The binder covered an exposed strand edge, the N-terminal loop and the neighboring side chains of a LytTR family transcriptional regulator from Dyadobacter luteus. All structures and outcomes here came from prediction, and binding was never measured.

Target sequence: MGRTIFLSPDMITFMEGEGNYTYIYTTSGKKYLVSKTLKSLAMNLDSDFVRVHKSYLVNTKYVVERIEEERTLKMSCGKEVSISRRKMKEITGILDHADISATA

Starting 80-residue minibinder: QIELDYNGDIVGLIDDENSNKVTFYVNVEDDEKFERVKSLLKRIAKETGGKFEEEGRNLTLYTKSKYAIEVAKKLDKILQ

This is the structural model for those sequences.
């Protein structure tokens, strides 16, 4: 009896790539190691997911803090994710647009 | 919706993202590959201080998450 799981994109906080493998971090706290690349997984996800680093694909709805001096995003699960220097301006623009409703 | 199969897509599960433990669930239909995977997982369990379980064609390895990628690579060599 095989095991199959279904992950809604809404349940994924971010993904971390390592060679041909990817760690999928979820809102439940479970983490899956899969034999798929970040590129492969990203092809089936929508624009809420942004490639912020060669090793990170981030669901922008779960970004809770931006630490711009360190080019770092804090995710809702508590993990910190680096933004590549090359992508910093692009990512800042995307997050500023997405954070319109978060103005306190 | 992303569909993942433990025999094709999912290699390991870490129940808590801060856990130092990983679980591998492997189901192997081919008899020759089944015996090779079984031997491999038993050895890894012994060498890493983990646990091995078998129920029919379902093989389960419990080990430390720091070995996760290494285990995945060894499984791929047999299952490829």
């Amino acid at each position: 009896m095989g095991r199959t799981i279904f992950l809604s994109p809404d349940m994924i906080t971010f993904m971390e790539g390592e060679g041909n493998y990817t760690y999928i971090y979820t809102t439940s706290g479970k983490k899956y190691l899969v034999s798929k690349t970040l590129k492969s997984l990203a092809m089936n996800l929508d624009s809420d997911f942004v490639r912020v680093h060669k090793s990170y694909l981030v669901n922008t709805k779960y970004v809770v803090e931006r630490i711009e001096e360190e080019r770092t995003l804090k995710m809702s699960c508590g993990k910190e994710v680096s933004i590549s220097r090359r992508k910093m301006k692009e990512i800042t623009g995307i997050l500023d647009h997405a954070d319109i409703s978060a103005t306190a | 919706q992303i569909e993942l199969d433990y025999n094709g897509d999912i290699v390991g599960l870490i129940d808590d993202e801060n856990s130092n433990k990983v679980t591998f669930y492997v189901n192997v239909e081919d008899d020759e590959k089944f015996e090779r995977v079984k031997s491999l997982l038993k050895r890894i369990a012994k060498e890493t201080g983990g646990k091995f379980e078998e129920e029919g064609r379902n093989l389960t390895l419990y080990t430390k998450s720091k070995y996760a990628i290494e285990v995945a690579k060894k499984l791929d060599k047999i299952l490829q």

At the start, the binder's N-terminal loop ran along target residues Arg3 to Leu7, its first strand paired with target Lys31 to Leu33, and its second helix lay against target Tyr21. Each design made substitutions in the reference, the best binder so far, and was compared with it.

## Design 1: positions 13 and 76

Leu13 to Tyr with Asp76 to Leu sharply reduced predicted binding. Tyr13 lay against target Lys30 and Tyr32, as leucine had. Leu76 touched target Tyr21 but could not keep aspartate's hydrogen bond to it. Either substitution could have been responsible.

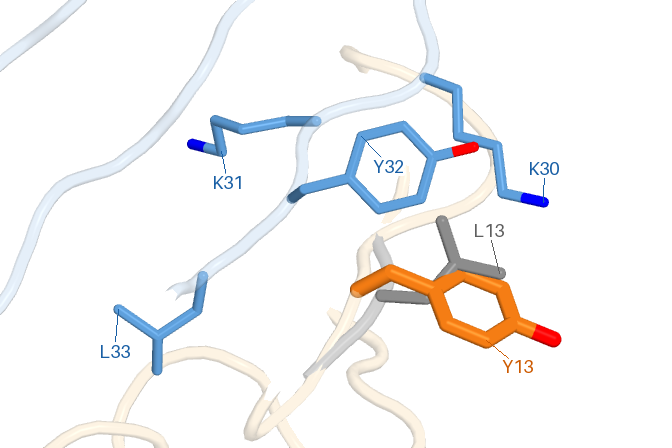
Leu13 to Tyr near target Lys30 and Tyr32, with the old side chain gray, the new one orange and target residues blue. These views use one predicted model apiece and draw its polar contacts as dashes; the text goes by what most predictions agree on, which may be fewer bonds.

## Design 2: positions 17 and 76

With Glu17 to Asn and Asp76 to Phe, computed binding went down. The shorter Asn17 kept a backbone hydrogen bond to target Gly29 but no longer reached target Tyr25 or Lys79. Phe76 rested on target Ser35, and the hydrogen bond to target Tyr21 was again lost.

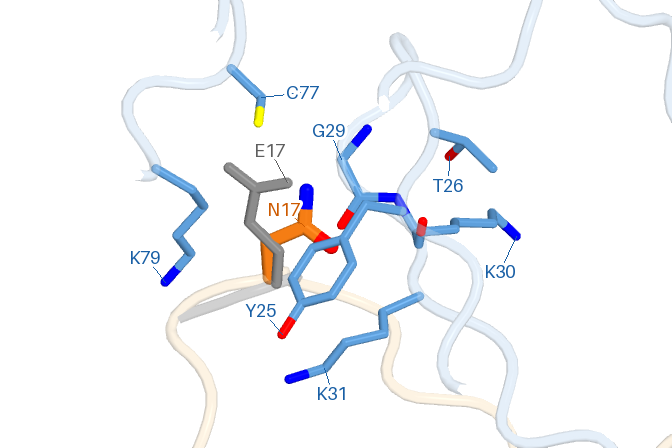
Glu17 to Asn near target Tyr25, Gly29 and Lys79.

## Design 3: position 1

Gln1 to Pro left predicted binding essentially unchanged. Glutamine had leaned on target Phe6, whereas proline only grazed target Leu7 and Pro9, suggesting that this terminal contact mattered little.

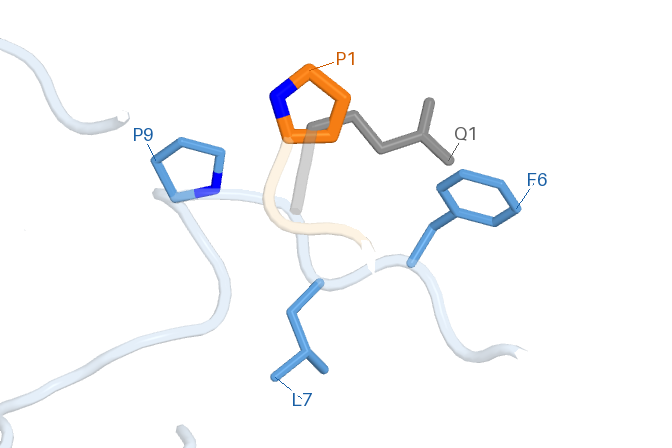
Gln1 to Pro near target Phe6, Leu7 and Pro9.

## Design 4: position 5

Asp5 to Gln was about level by the score. The longer side chain settled against target Thr4, which aspartate had only brushed, while binder Asp9 lost a backbone hydrogen bond to target Ser35.

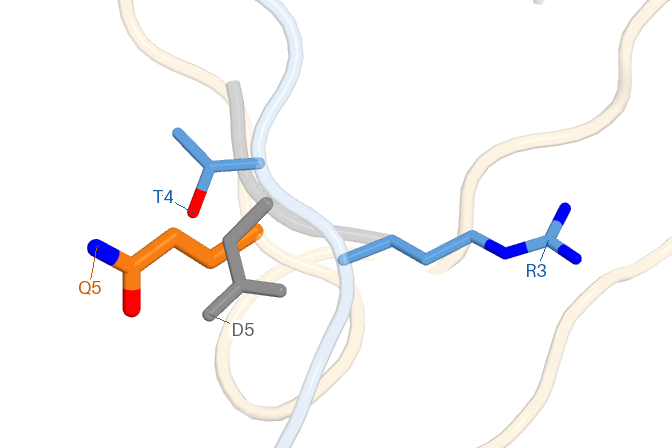
Asp5 to Gln near target Arg3 and Thr4.

## Design 5: positions 2 and 13

Ile2 to Lys with Leu13 to Ser weakened the modelled interaction. Ile2 had paired with the backbone of target Leu7 and touched target Leu45, a greasy spot ill suited to a charge; Lys2 held no stable contact. Ser13 kept target Tyr32 but lost Lys30. The binder shifted, and its residues 3 and 4 also lost contacts.

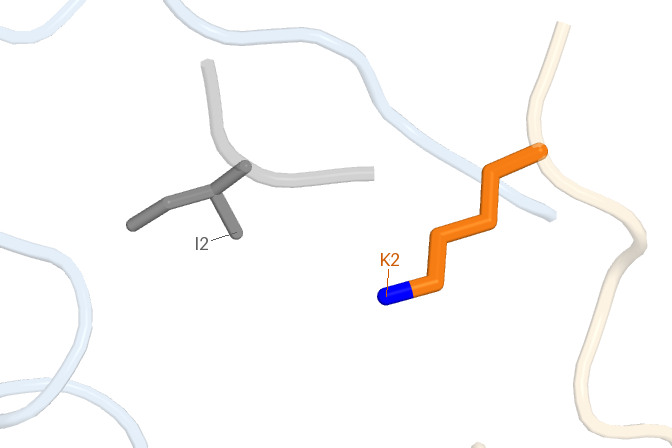
Ile2 to Lys, with the old binder laid onto the new pose and no target residue near enough to draw.

## Design 6: positions 14 and 69

Ile14 to His with Ile69 to Trp was inferior by the score. Both new rings reached target Tyr23, histidine with a hydrogen bond, and the old contacts at both positions survived. Elsewhere, the binder lost its contacts with target Lys79, and binder Tyr25 left target Arg3, which may have outweighed the gains.

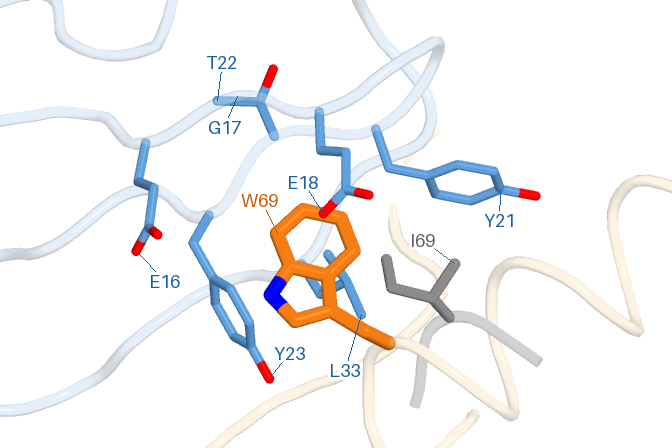
Ile69 to Trp near target Glu18, Tyr21, Tyr23 and Leu33.

## Design 7: position 13

With Leu13 to Glu, computed binding went up. Leucine had simply rested on target Lys30 and Tyr32. Glutamate kept the Tyr32 contact and formed salt bridges with target Arg3 and Lys30, while binder Tyr25 gained a hydrogen bond to that arginine. Matching this positive patch probably explained the gain, which came despite lost contacts with target Lys79. This design became the reference.

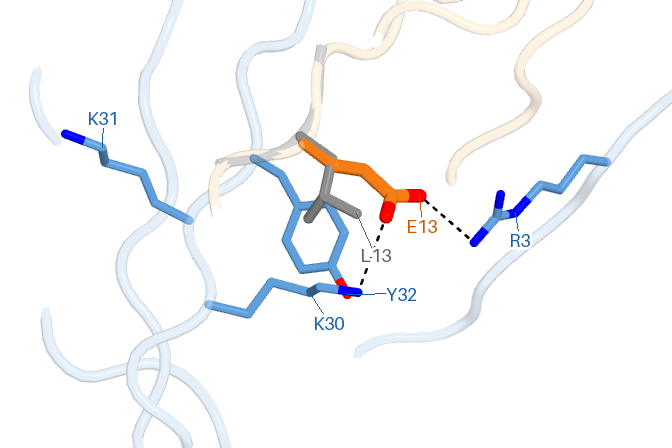
Leu13 to Glu near target Arg3, Lys30 and Tyr32.

## Design 8: positions 5 and 72

Asp5 to Met with Ala72 to Lys was predicted to destabilize the complex severely. Asp5 had only skimmed the target, and Ala72 had sat against target Tyr21. The model could not place the new binder reliably, so its contacts offered no explanation.

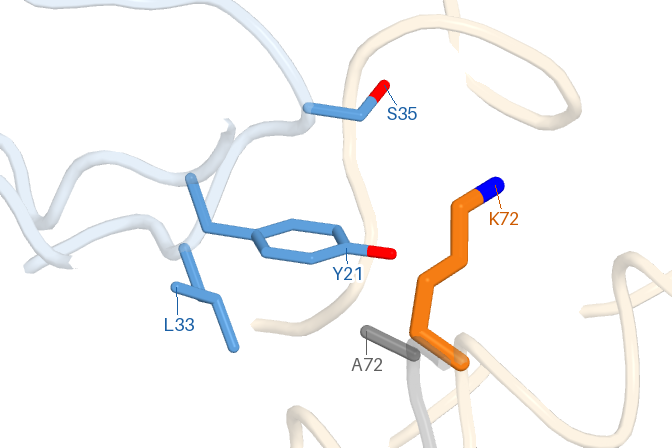
Ala72 to Lys near target Tyr21, Leu33 and Ser35.

## Design 9: position 12

Gly12 to Tyr made the modelled interaction much weaker. The backbone hydrogen bond to target Leu33 survived and the ring added packing there, but binder Tyr25 lost its hydrogen bond to target Arg3. The contacts did not explain so large a drop; possibly the paired strands left little room for a ring.

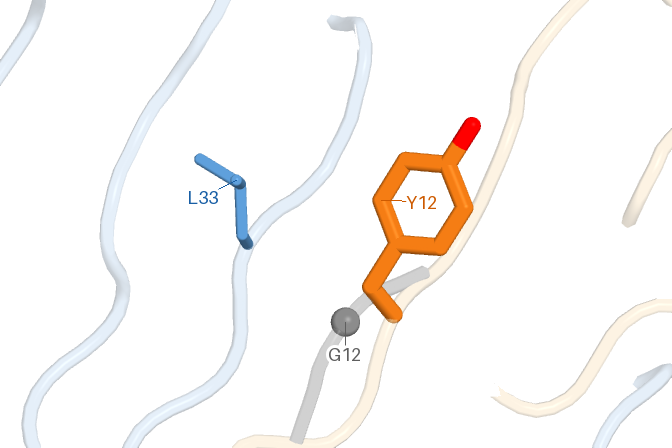
Gly12 to Tyr beside target Leu33.

## Design 10: positions 10 and 25

After Ile10 to Gln and Tyr25 to Leu, computed binding went down steeply. Gln10 lay against target Ser35, which isoleucine had only grazed in the reference. Leu25 still touched target Arg3 but lacked the hydroxyl to hydrogen-bond with it, a plausible cost that was not tested alone.

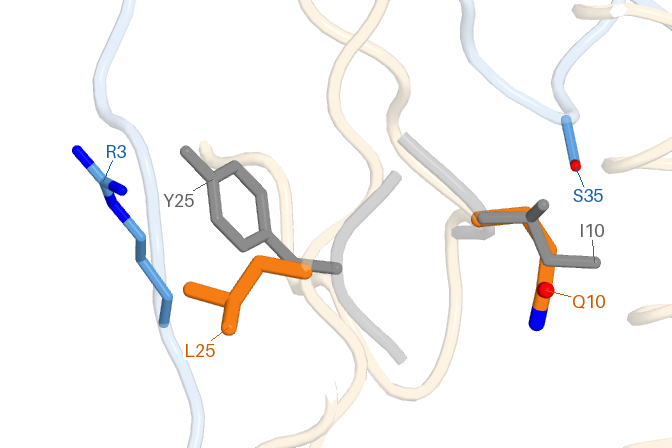
Ile10 to Gln and Tyr25 to Leu, with target Ser35 and Arg3.

## Design 11: positions 4 and 58

Predicted binding was about the same with Leu4 to Tyr and Asn58 to Asp. Tyr4 kept the backbone bond to target Ile5 and packing on target Leu7 and Val34, trading side-chain contacts with target Ile5 and Tyr32 for Ile24, Lys36 and Leu41. Asp58 lost asparagine's hydrogen bond to the backbone of target Met1.

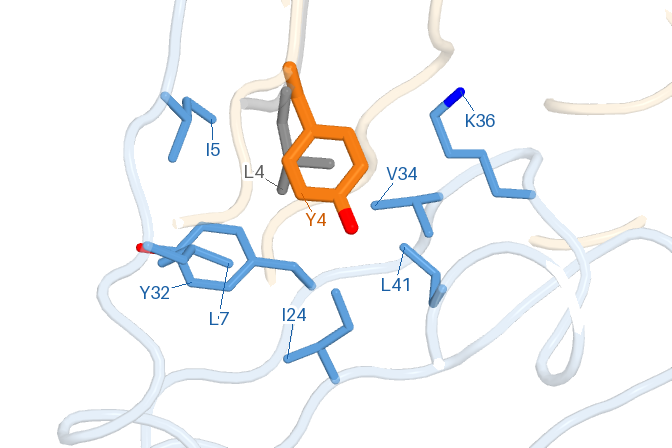
Leu4 to Tyr among target Ile5, Leu7, Ile24, Val34 and Leu41.

## Design 12: positions 6 and 72

Tyr6 to Lys with Ala72 to Met was superior by the score. Lys6 gave up tyrosine's contacts with target Arg3 and Ile5. Alanine had reached only target Tyr21, but the long, nonpolar Met72 also covered target Leu33, Val34 and Ser35, making it the likelier, though unproven, source of the gain. Binder Glu13 lost its salt bridge to target Arg3 and gained a hydrogen bond to target Tyr32. Both substitutions were carried forward.

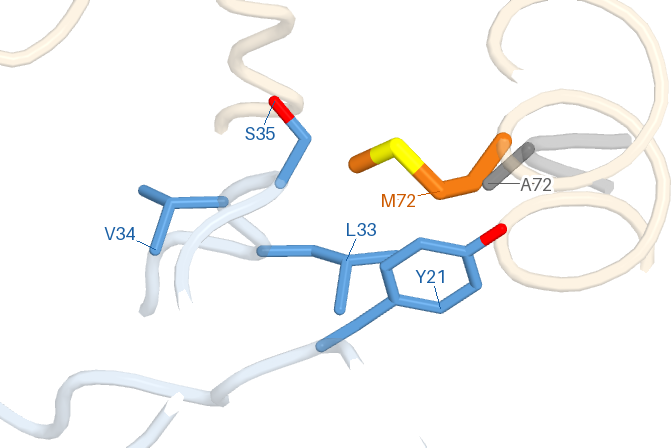
Ala72 to Met near target Tyr21, Leu33, Val34 and Ser35.

## Design 13: positions 7 and 14

Asn7 to Asp with Ile14 to Tyr improved predicted binding. Neither residue at position 7 held a lasting target contact. Tyr14 kept isoleucine's backbone bond and packing with target Lys31 and added contact with target Tyr23. Ring packing may have helped, although His14 had also reached that tyrosine in an inferior design, and Asp7 could have acted through its charge. Both substitutions entered the reference.

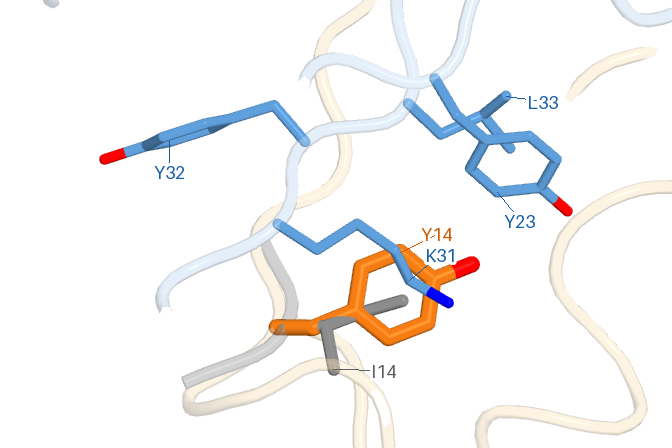
Ile14 to Tyr near target Tyr23 and Lys31.

## Design 14: position 17

Glu17 to Gln left the modelled interaction about as strong as before. The salt bridge to target Lys79 disappeared, but glutamine still touched that lysine and gained packing on target Tyr25 and Lys31 and hydrogen bonds to the backbone of target Gly29 and Cys77. These may have offset the lost charge.

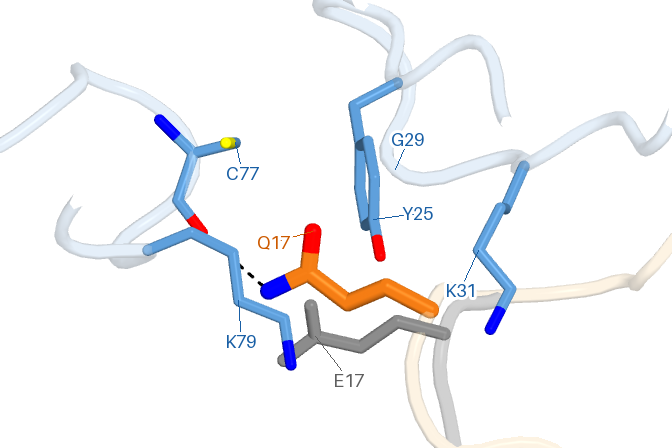
Glu17 to Gln near target Tyr25, Gly29, Lys31, Cys77 and Lys79.

## Design 15: positions 13 and 68

Glu13 to Tyr with Ala68 to Phe was far inferior by the score. Tyr13 touched target Lys30 and Tyr32 without glutamate's salt bridge or hydrogen bond. Phe68 pressed on target Leu33, which alanine had hardly reached, while binder Ile69 lost that contact. Removing the acid probably hurt, and crowding may have too.

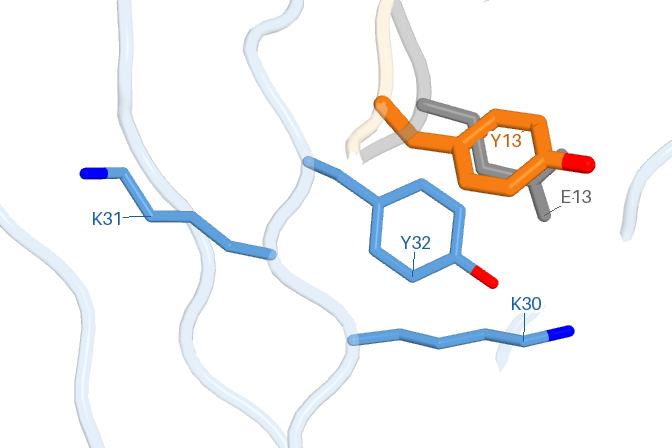
Glu13 to Tyr near target Lys30 and Tyr32.

## Design 16: positions 12 and 13

Gly12 to Tyr with Glu13 to Phe greatly reduced predicted binding. Position 12 lost its backbone bond to target Leu33, Phe13 kept only packing on target Tyr32, and binder residues 9 and 10 lost bonds to target Lys36 and Ser35. The strand pairing appeared to loosen. Since Tyr12 alone had been costly, the share due to Phe13 was unclear.

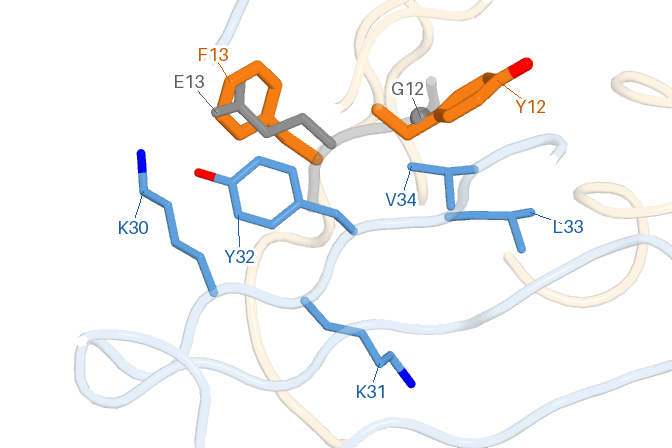
Gly12 to Tyr and Glu13 to Phe along target Lys30 to Val34.

## Design 17: positions 10 and 72

With Ile10 to Tyr and Met72 to Phe, computed binding held steady. Tyr10 kept the bonds to target Ser35, which used the binder's backbone. Phe72 covered the same target patch as methionine, from Tyr21 to the strand, suggesting that either large nonpolar side chain fitted.

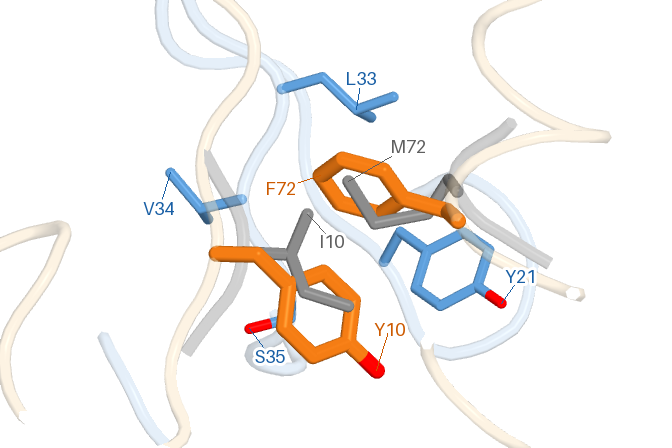
Ile10 to Tyr and Met72 to Phe near target Tyr21, Leu33, Val34 and Ser35.

## Design 18: positions 2 and 69

Ile2 to Met with Ile69 to Val made little difference to predicted binding. Met2 kept the backbone bond to target Leu7 but lost target Leu45, and the smaller Val69 kept target Glu18 but lost Leu33. Neither lost contact seemed essential.

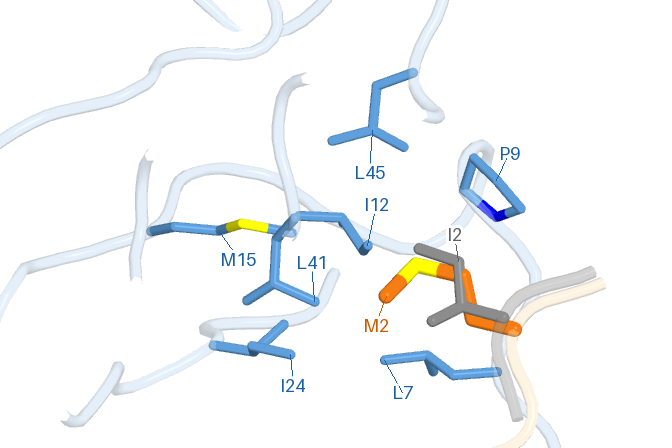
Ile2 to Met near target Leu7, Leu41 and Leu45.

## Design 19: position 9

Asp9 to Ser was predicted to destabilize the complex. Serine still touched and hydrogen-bonded to target Lys36, but the salt bridge was gone, suggesting that the charge itself mattered.

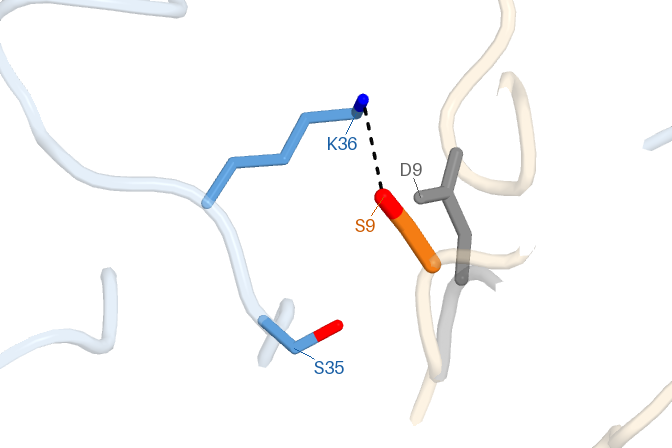
Asp9 to Ser near target Ser35 and Lys36.

## What the predictions favored

Design 13 was the best overall, far superior to the start by the score and with a confidently predicted interface. It carried Tyr6 to Lys, Asn7 to Asp, Leu13 to Glu, Ile14 to Tyr and Ala72 to Met.

Final sequence: QIELDKDGDIVGEYDDENSNKVTFYVNVEDDEKFERVKSLLKRIAKETGGKFEEEGRNLTLYTKSKYAIEVMKKLDKILQ

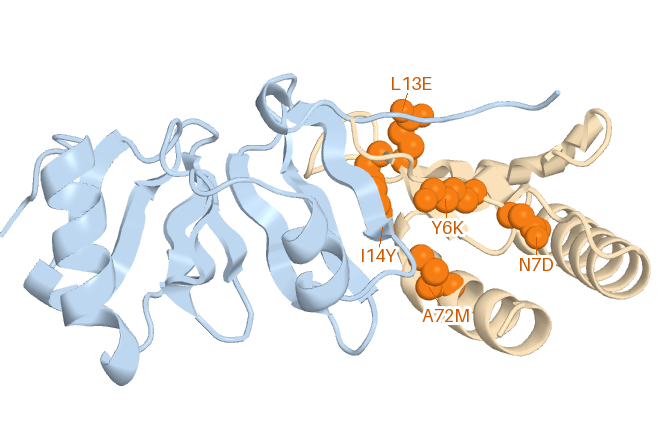
The final complex, with the target pale blue, the binder pale orange and side chains that differ from the start as orange spheres.

The predictions favored backbone pairing, with binder positions 2 and 4 bound to target Leu7 and Ile5, and positions 10, 12 and 14 to target Ser35, Leu33 and Lys31. The clearest side-chain preferences were Glu13 facing target Lys30, Asp9 facing target Lys36, and glycine over tyrosine at position 12. Position 17 accepted glutamate or glutamine.

Paired substitutions gave less certain support for methionine or phenylalanine at 72, tyrosine at 14, nonpolar residues at 2 and 4, and keeping binder Tyr25 and Asp76 to hydrogen-bond with target Arg3 and Tyr21, respectively. The models argued against a ring at 12 and against removing the acids at 9 and 13. More tentatively, they disfavored lysine at 2 or 72 and added bulk at 68 or 69.